# Reading a minibinder interface with TusD

How can a small protein hold a surface that mixes strand backbone, greasy helical patches and charged side chains? That is the problem posed by the sulfurtransferase complex subunit TusD from unclassified Halieaceae, here faced by a 90-residue minibinder. All structures and binding outcomes below come from computation, not measurement.

Target, possibly a single domain: MKTLSLLIKNEPALTSGSVRFARATAATSTRVDCVFFFGKGVLHATGDNKQFWSSWARSTGARLVLCSASAETCGLLADDDFSVEGLGELIATGLNSHRVVSFG

Starting binder: MILILENLTIKEAAEEIKKLYKEAKENGKLKNGSINIIVIDFKKPGKYTEEEIEIFAELMIAVLKLMDYSPEDESENMEELIKEVLKVLQ

Folding the sequences together gives this model.
Amino acid sequence: MKTLSLLIKNEPALTSGSVRFARATAATSTRVDCVFFFGKGVLHATGDNKQFWSSWARSTGARLVLCSASAETCGLLADDDFSVEGLGELIATGLNSHRVVSFG
Amino acid sequence: MILILENLTIKEAAEEIKKLYKEAKENGKLKNGSINIIVIDFKKPGKYTEEEIEIFAELMIAVLKLMDYSPEDESENMEELIKEVLKVLQ
């Protein structure tokens, strides 16, 4: 099974391309191992998009990770579904991925 | 647009991304418009030497820096871009 790390920098919208992409991976043989949110992308951990990501991650087993610098800037804290980590975690997780896909 | 890097080693991918970032930094913008999605499909993922881990770290930092030149708004053709990415992932 090929694994993927997903990087998201752009701010969330109701029709966010990253959300549509994540949903579509269910029809593929690729498993998303981790989703990293950077910059205003960390706002995906708020509002309506948070509910999508939490539900999606629980069903797929993917990790949801907020960049620590970006989370601090936006006043966000880790919770049961979203962890907060530095760039070292991106590197460590990405090394185990067959693919990296970025939005934003 | 989509930047797709297929069947590359970590070193090859790093060289391509660093080149694009260097050009963007020198010009203040990407030469051929903005990049909406970057896709890197590695030729041989697996255990890496310490040197390769360092190159991978440089690659990830370069990707993050290159994403600073992405458009603020999503493309009207985002659905078509996603279809193209899904073909790579098949």
């Amino acid at each position: 099974m090929k694994t993927l790390s997903l990087l998201i920098k752009n701010e969330p919208a109701l029709t966010s391309g990253s959300v549509r992409f994540a949903r579509a991976t269910a029809a593929t043989s690729t498993r998303v191992d981790c989703v990293f949110f950077f910059g205003k992308g960390v706002l995906h951990a708020t509002g309506d998009n948070k509910q999508f990501w939490s539900s999606w991650a629980r069903s797929t087993g993917a990790r949801l990770v907020l960049c620590s610098a970006s989370a601090e800037t936006c006043g966000l804290l880790a919770d049961d579904d979203f962890s907060v980590e530095g760039l070292g975690e991106l590197i460590a997780t990405g090394l185990n991925s067959h693919r990296v896909v970025s939005f934003g | 647009m989509i930047l797709i890097l297929e069947n590359l080693t970590i070193k090859e991918a790093a060289e391509e991304i660093k080149k694009l970032y260097k050009e963007a930094k020198e010009n203040g913008k990407l030469k051929n418009g903005s990049i909406n999605i970057i896709v890197i499909d590695f030729k041989k993922p697996g255990k890496y030497t310490e040197e390769e881990i360092e190159i991978f770290a440089e690659l990830m930092i370069a990707v993050l820096k290159l994403m600073d030149y992405s458009p603020e708004d999503e493309s009207e053709n985002m659905e078509e871009l996603i279809k193209e990415v899904l073909k790579v992932l098949q």

The binder's second strand pairs with target residues 98 to 104. Its second helix lies against target Leu90, Ile91 and Leu95, and its third against target Gly17, Arg20 and Phe21. Each variant mutates the running best, initially this starting binder, and is compared with it.

## Ile37Tyr/Pro45Leu

What is the expected affinity change for Ile37Tyr/Pro45Leu? A decrease. On the binder's strand, Tyr37 meets target Phe103 as isoleucine does, and loop residue Leu45 gains contact with target His98. However, binder Asn36 loses its backbone hydrogen bond to target Gly104, suggesting that the bulkier ring disturbs the end of the strand pairing.

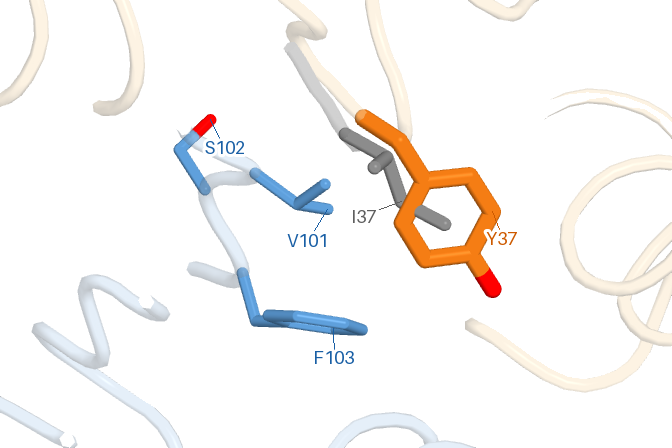
Ile37Tyr near target Val101, Ser102 and Phe103, with the old side chain gray, the new one orange and target residues blue. Each close-up shows one of several predicted models, with close polar atoms joined by dashes; the text counts only contacts that most of the models share.

## Asn36Asp/Ala57Lys

What does Asn36Asp/Ala57Lys do to predicted affinity? It raises it, and this variant becomes the running best. In the binder's second helix, Lys57 touches target Ile91 as alanine does, perhaps offering more surface through its long hydrocarbon stem. Loop residue Asp36 loses the backbone bond to target Gly104, so the contacts do not readily explain the gain.

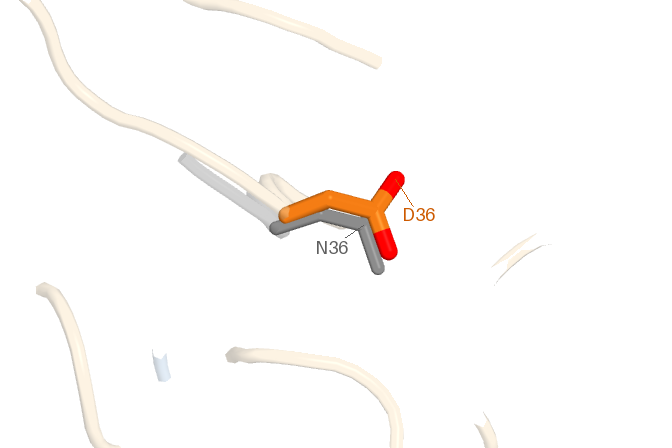
Asn36Asp, with no target residue close enough to draw.

## Pro45Gln/Lys57Leu/Gln90Tyr

Is Pro45Gln/Lys57Leu/Gln90Tyr a predicted gain, loss or wash? A large loss, with no reliable placement on the target. Beforehand, binder Pro45 rests against target His98 and binder Lys57 against target Ile91, while the terminal Gln90 only grazes target Arg99. Without a dependable structure, the cause stays open.

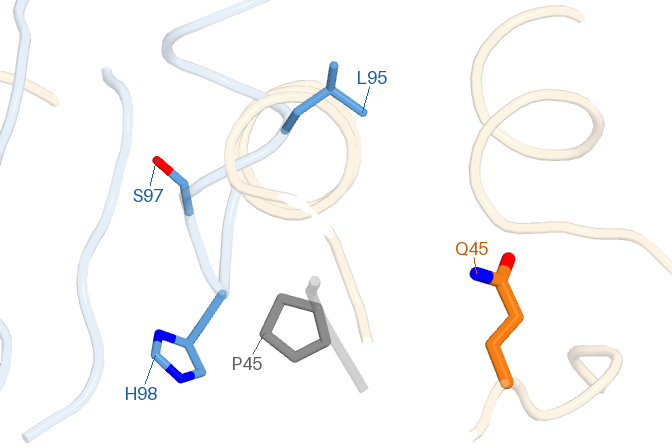
Pro45Gln, laid onto the earlier design's pose, near target Leu95, Ser97 and His98.

## Ile61Val/Met67Asp/Leu89Gln

Would Ile61Val/Met67Asp/Leu89Gln be expected to compromise the binder's hold? Yes, severely, and the binder shifts position. The shorter Val61 loses target Leu87, and Asp67 gives up methionine's packing against target Lys9, Ser102 and Gly104. Gln89 loses leucine's contacts with target Leu4, Phe21 and Arg99, along with backbone-mediated hydrogen bonds. Stripping nonpolar surface from both helices is a plausible cause.

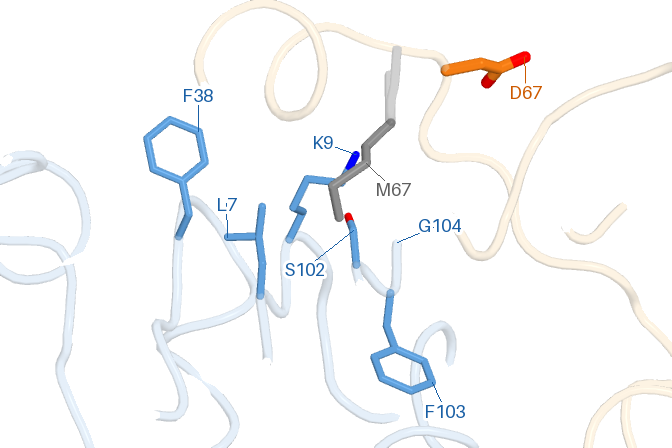
Met67Asp near target Leu7, Lys9, Phe38 and Ser102 to Gly104.

## Ile53Lys/Leu64Ile/Leu81Tyr

Is predicted binding better after Ile53Lys/Leu64Ile/Leu81Tyr, or not? Better, and all three mutations carry forward. In the binder's second helix, Lys53 keeps the contact with target Leu95 and Ile64 keeps target Phe38. Tyr81, like the leucine it replaces, has no lasting target contact. Binder Met78 gains target Phe103 while binder Met60 loses target Leu90, so a subtle repacking may be responsible.

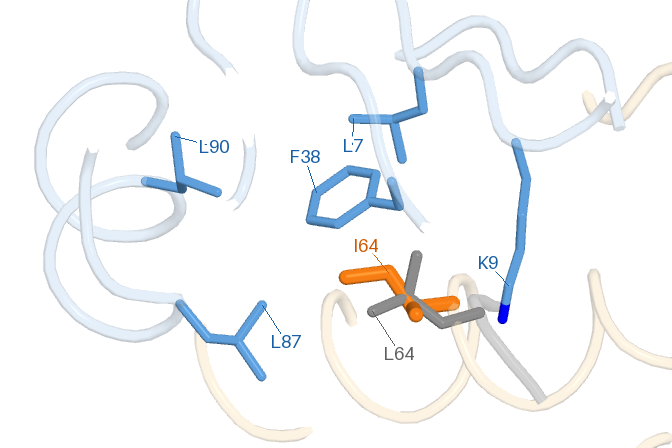
Leu64Ile near target Leu7, Lys9, Phe38, Leu87 and Leu90.

## Ile40Val/Met78Phe/Val85Ile

Is Ile40Val/Met78Phe/Val85Ile modelled as favourable or unfavourable for binding? Strongly unfavourable. Strand residue Val40 retains its backbone bond to target Val100. In the third helix, Phe78 adds target Arg20 to its neighbours, but Ile85 loses target Val101, and binder Glu74 loses its hydrogen bond to target Gly17. The larger side chains may prevent this helix from seating closely.

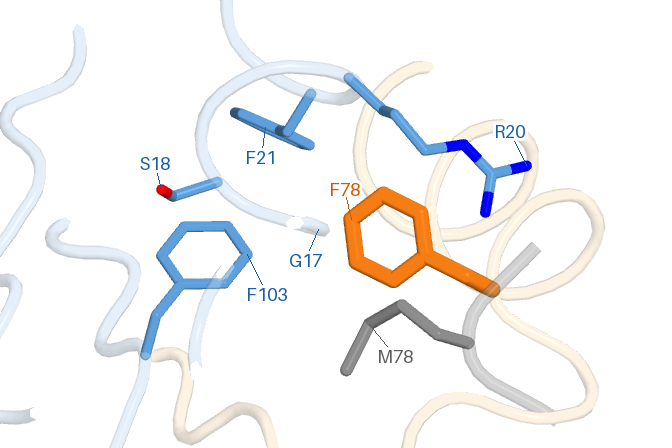
Met78Phe near target Gly17, Ser18, Arg20, Phe21 and Phe103.

## Val39Ile/Ser70Gly/Leu86Tyr

What affinity change is expected for Val39Ile/Ser70Gly/Leu86Tyr? A large decrease. Strand residue Ile39 still meets target Val101, and helical Tyr86 still meets target Phe21 and Ala24, but Gly70 largely loses serine's contact with target Gly104. Binder Glu74 also loses its bond to target Gly17 and its salt bridge with target Arg20. Glycine's flexibility may loosen the loop they share.

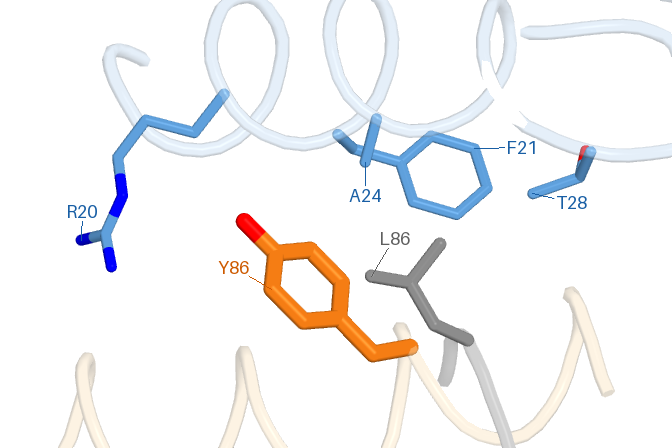
Leu86Tyr near target Arg20, Phe21, Ala24 and Thr28.

## Ile37Thr/Phe56Met

What does Ile37Thr/Phe56Met do to modelled affinity? It reduces it. Thr37 trades packing against target Phe103 for a hydrogen bond to the backbone of target Ser102. Helical Met56 keeps target Ile91 and Leu95 and adds Gly94, while binder Glu74 again loses its polar links. Since tyrosine at 37 also accompanies a decline, that position may prefer a moderately sized aliphatic side chain.

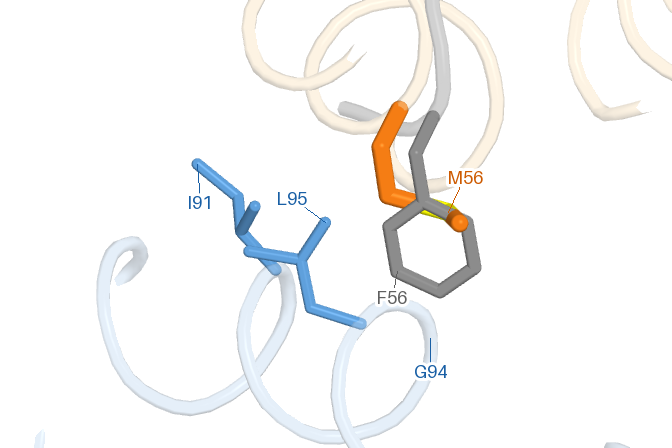
Phe56Met near target Ile91, Gly94 and Leu95.

## Leu8Lys/Lys53Ile/Glu79Asp

Does Leu8Lys/Lys53Ile/Glu79Asp come out as a computed gain, loss or wash? A gain, making it the running best. Binder loop position 8 has no persistent target contact either way, and the restored Ile53 still touches target Leu95. In the third helix, Asp79 forms a salt bridge with target Arg20, which Glu79 only skims in the previous running best. The shorter acid may position its charge better, though its effect is not isolated.

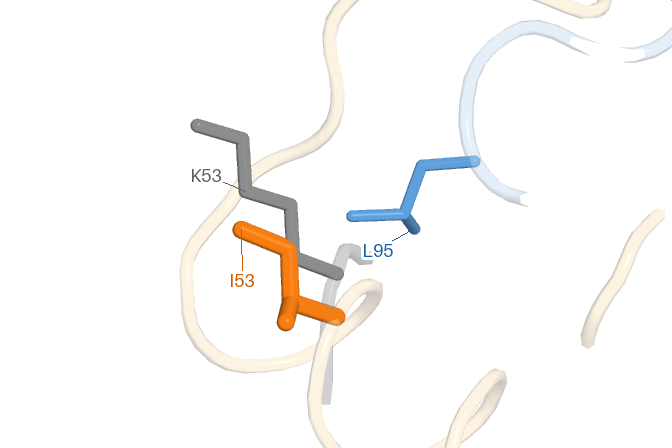
Lys53Ile beside target Leu95.

## Ile38Ser/Phe42Ser/Gly46Ala

Would Ile38Ser/Phe42Ser/Gly46Ala likely weaken the predicted hold? Yes, greatly. Ser38 keeps its backbone bond to target Ser102, but Ser42 loses phenylalanine's packing against target His98 and Val100, as well as the backbone bond to His98. Loop residue Ala46 loses glycine's faint contact with target Leu95 and Asn96. Small polar side chains probably leave the binder's strand poorly supported.

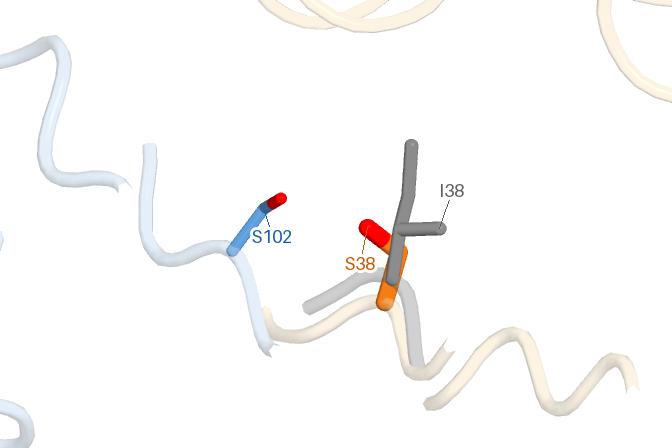
Ile38Ser beside target Ser102.

## Ile38Glu/Gln90Glu

Is computed binding better after Ile38Glu/Gln90Glu? No, it is far worse, and no trustworthy complex emerges. In the running best, binder Ile38 pairs through its backbone with target Ser102, while binder Gln90 merely brushes target Arg99. Like serine, glutamate at 38 may remove hydrophobic support from the strand. Yet both mutations of Gln90 also accompany an uncertain placement, so that position cannot be cleared.

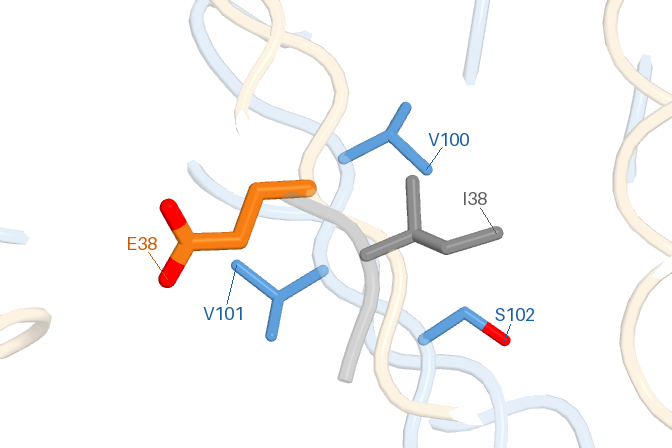
Ile38Glu, laid onto the earlier design's pose, near target Val100, Val101 and Ser102.

## Asp68Ala/Leu86Phe

Is Asp68Ala/Leu86Phe predicted to be favourable or unfavourable? Neither; it looks neutral, and the running best stays. Binder position 68 only grazes target Lys9, with or without its charge. Phe86 keeps target Phe21 and Ala24 and reaches Thr25 and Thr28, but binder Leu89 loses target Thr30, so gains and losses may cancel. A ring evidently fits at 86, suggesting that the Leu86Tyr variant suffers from its hydroxyl or its other mutations.

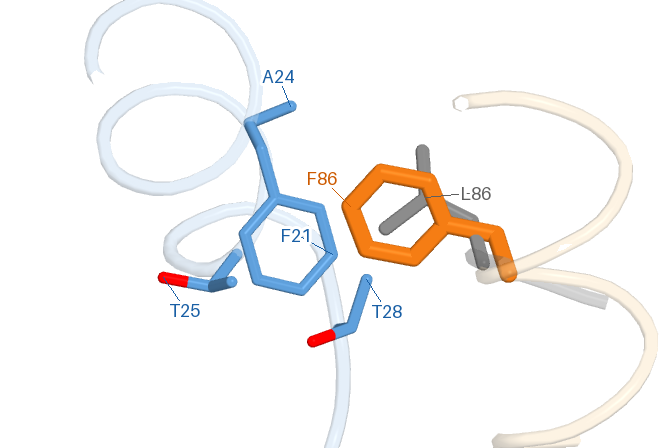
Leu86Phe near target Phe21, Ala24, Thr25 and Thr28.

## Asp36Glu/Glu72Ala/Glu74Tyr

How is affinity expected to change with Asp36Glu/Glu72Ala/Glu74Tyr? It decreases. Among these binder loop residues, Glu36 keeps the backbone bond to target Gly104 that Asp36 makes in the running best, and Ala72 gains only glancing contacts. Tyr74 loses glutamate's hydrogen bond to the backbone of target Gly17 and its salt bridge with target Arg20. That missing carboxylate is the likeliest cause.

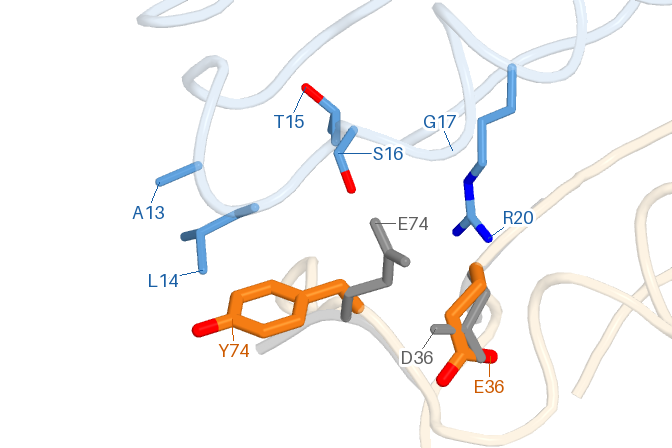
Glu74Tyr and Asp36Glu, with target residues Ala13 to Gly17 and Arg20.

## Lys57Glu/Met60Glu/Leu89Ala

What does Lys57Glu/Met60Glu/Leu89Ala do to predicted affinity? It reduces it sharply, leaving no credible bound arrangement. Beforehand, binder Lys57 touches target Ile91, binder Met60 nestles among target Leu90, Ile91 and Val100, and binder Leu89 meets target Phe21, Thr30 and Arg99. Burying acids against a greasy patch is probably costly, and alanine, like glutamine earlier, cannot supply leucine's nonpolar bulk.

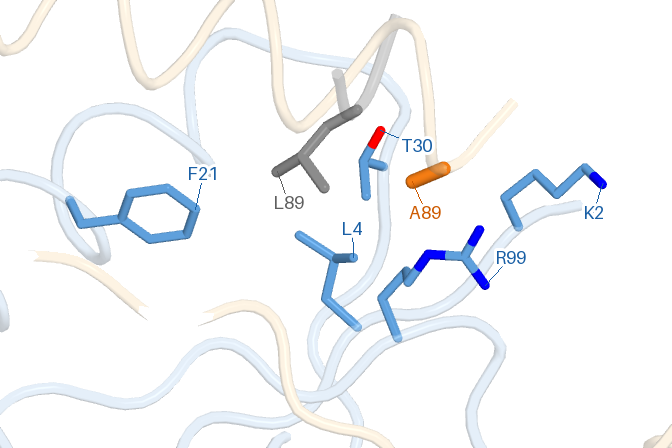
Leu89Ala near target Lys2, Leu4, Phe21, Thr30 and Arg99.

## Phe42Asn/Asp73His

Is Phe42Asn/Asp73His a modelled gain, loss or wash? A loss. Strand residue Asn42 retains backbone pairing with target His98 and adds hydrogen bonds to the backbones of target Gly94 and Ser97, but loses target Val100. Binder loop position 73 makes no sustained contact in either form. As with serine at 42, a polar group seems a poor substitute for the ring.

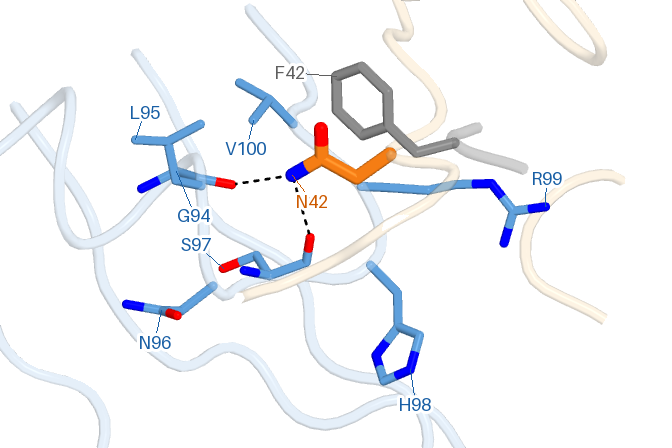
Phe42Asn near target residues Gly94 to Val100.

## Asp36Glu/Asp68Lys/Glu74Lys

Would Asp36Glu/Asp68Lys/Glu74Lys compromise the predicted hold? Yes, it likely would. Binder Glu36 preserves the bond to target Gly104, and binder Lys68 remains at the fringe of target Lys9. Lys74 loses both target Gly17 and Arg20, and its positive charge may be repelled by the arginine. This echoes Glu74Tyr, although both variants also carry Asp36Glu.

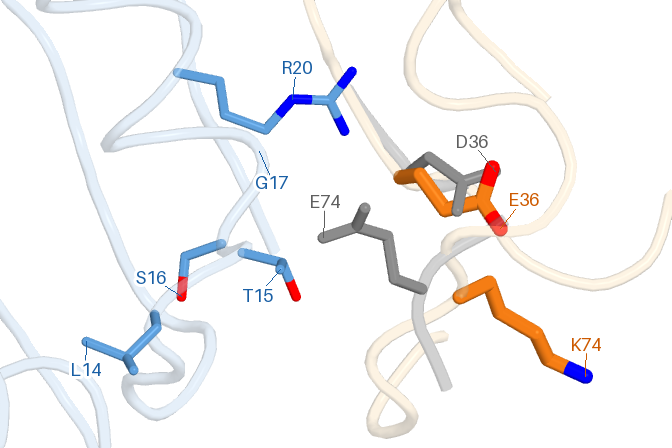
Glu74Lys and Asp36Glu, with target residues Leu14 to Gly17 and Arg20.

## The overall best and what TusD asks of a binder

The overall best carries Leu8Lys/Asn36Asp/Ala57Lys/Leu64Ile/Glu79Asp/Leu81Tyr, with position 53 back at isoleucine. Its interface is confidently modelled, and its predicted binding is far better than that of the starting binder.

Final binder: MILILENKTIKEAAEEIKKLYKEAKENGKLKNGSIDIIVIDFKKPGKYTEEEIEIFKELMIAVIKLMDYSPEDESENMDEYIKEVLKVLQ

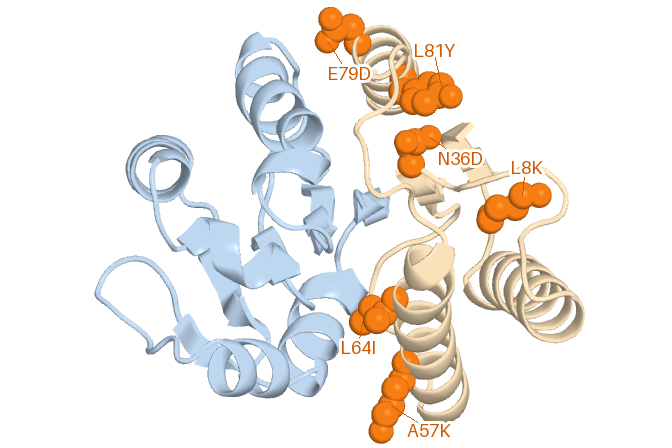
The whole final complex, with the target pale blue, the binder pale orange and side chains that differ from the start as orange spheres.

The predictions favor a hydrophobic strand paired with target His98, Val100, Ser102 and Gly104, keeping binder Ile37, Ile38 and Phe42. They favor nonpolar helical faces on either side: binder Phe56, Met60, Ile61 and Ile64 against target Phe38 and the Leu87 to Leu95 helix, and binder Ile82, Val85, Leu86 and Leu89 around target Phe21. Acids at binder positions 74 and 79 suit target Arg20, with Glu74 also bonding to target Gly17. Binder position 53 accepts isoleucine or lysine, and 86 leucine or phenylalanine.

Because mutations arrive in groups, advice on individual positions remains an inference. With that limit, the predictions argue against polar replacements at binder positions 37, 38 and 42, acids at 60 and 67, extra bulk at 78 and 85, a small or polar residue at 89, and removal of the carboxylate at 74.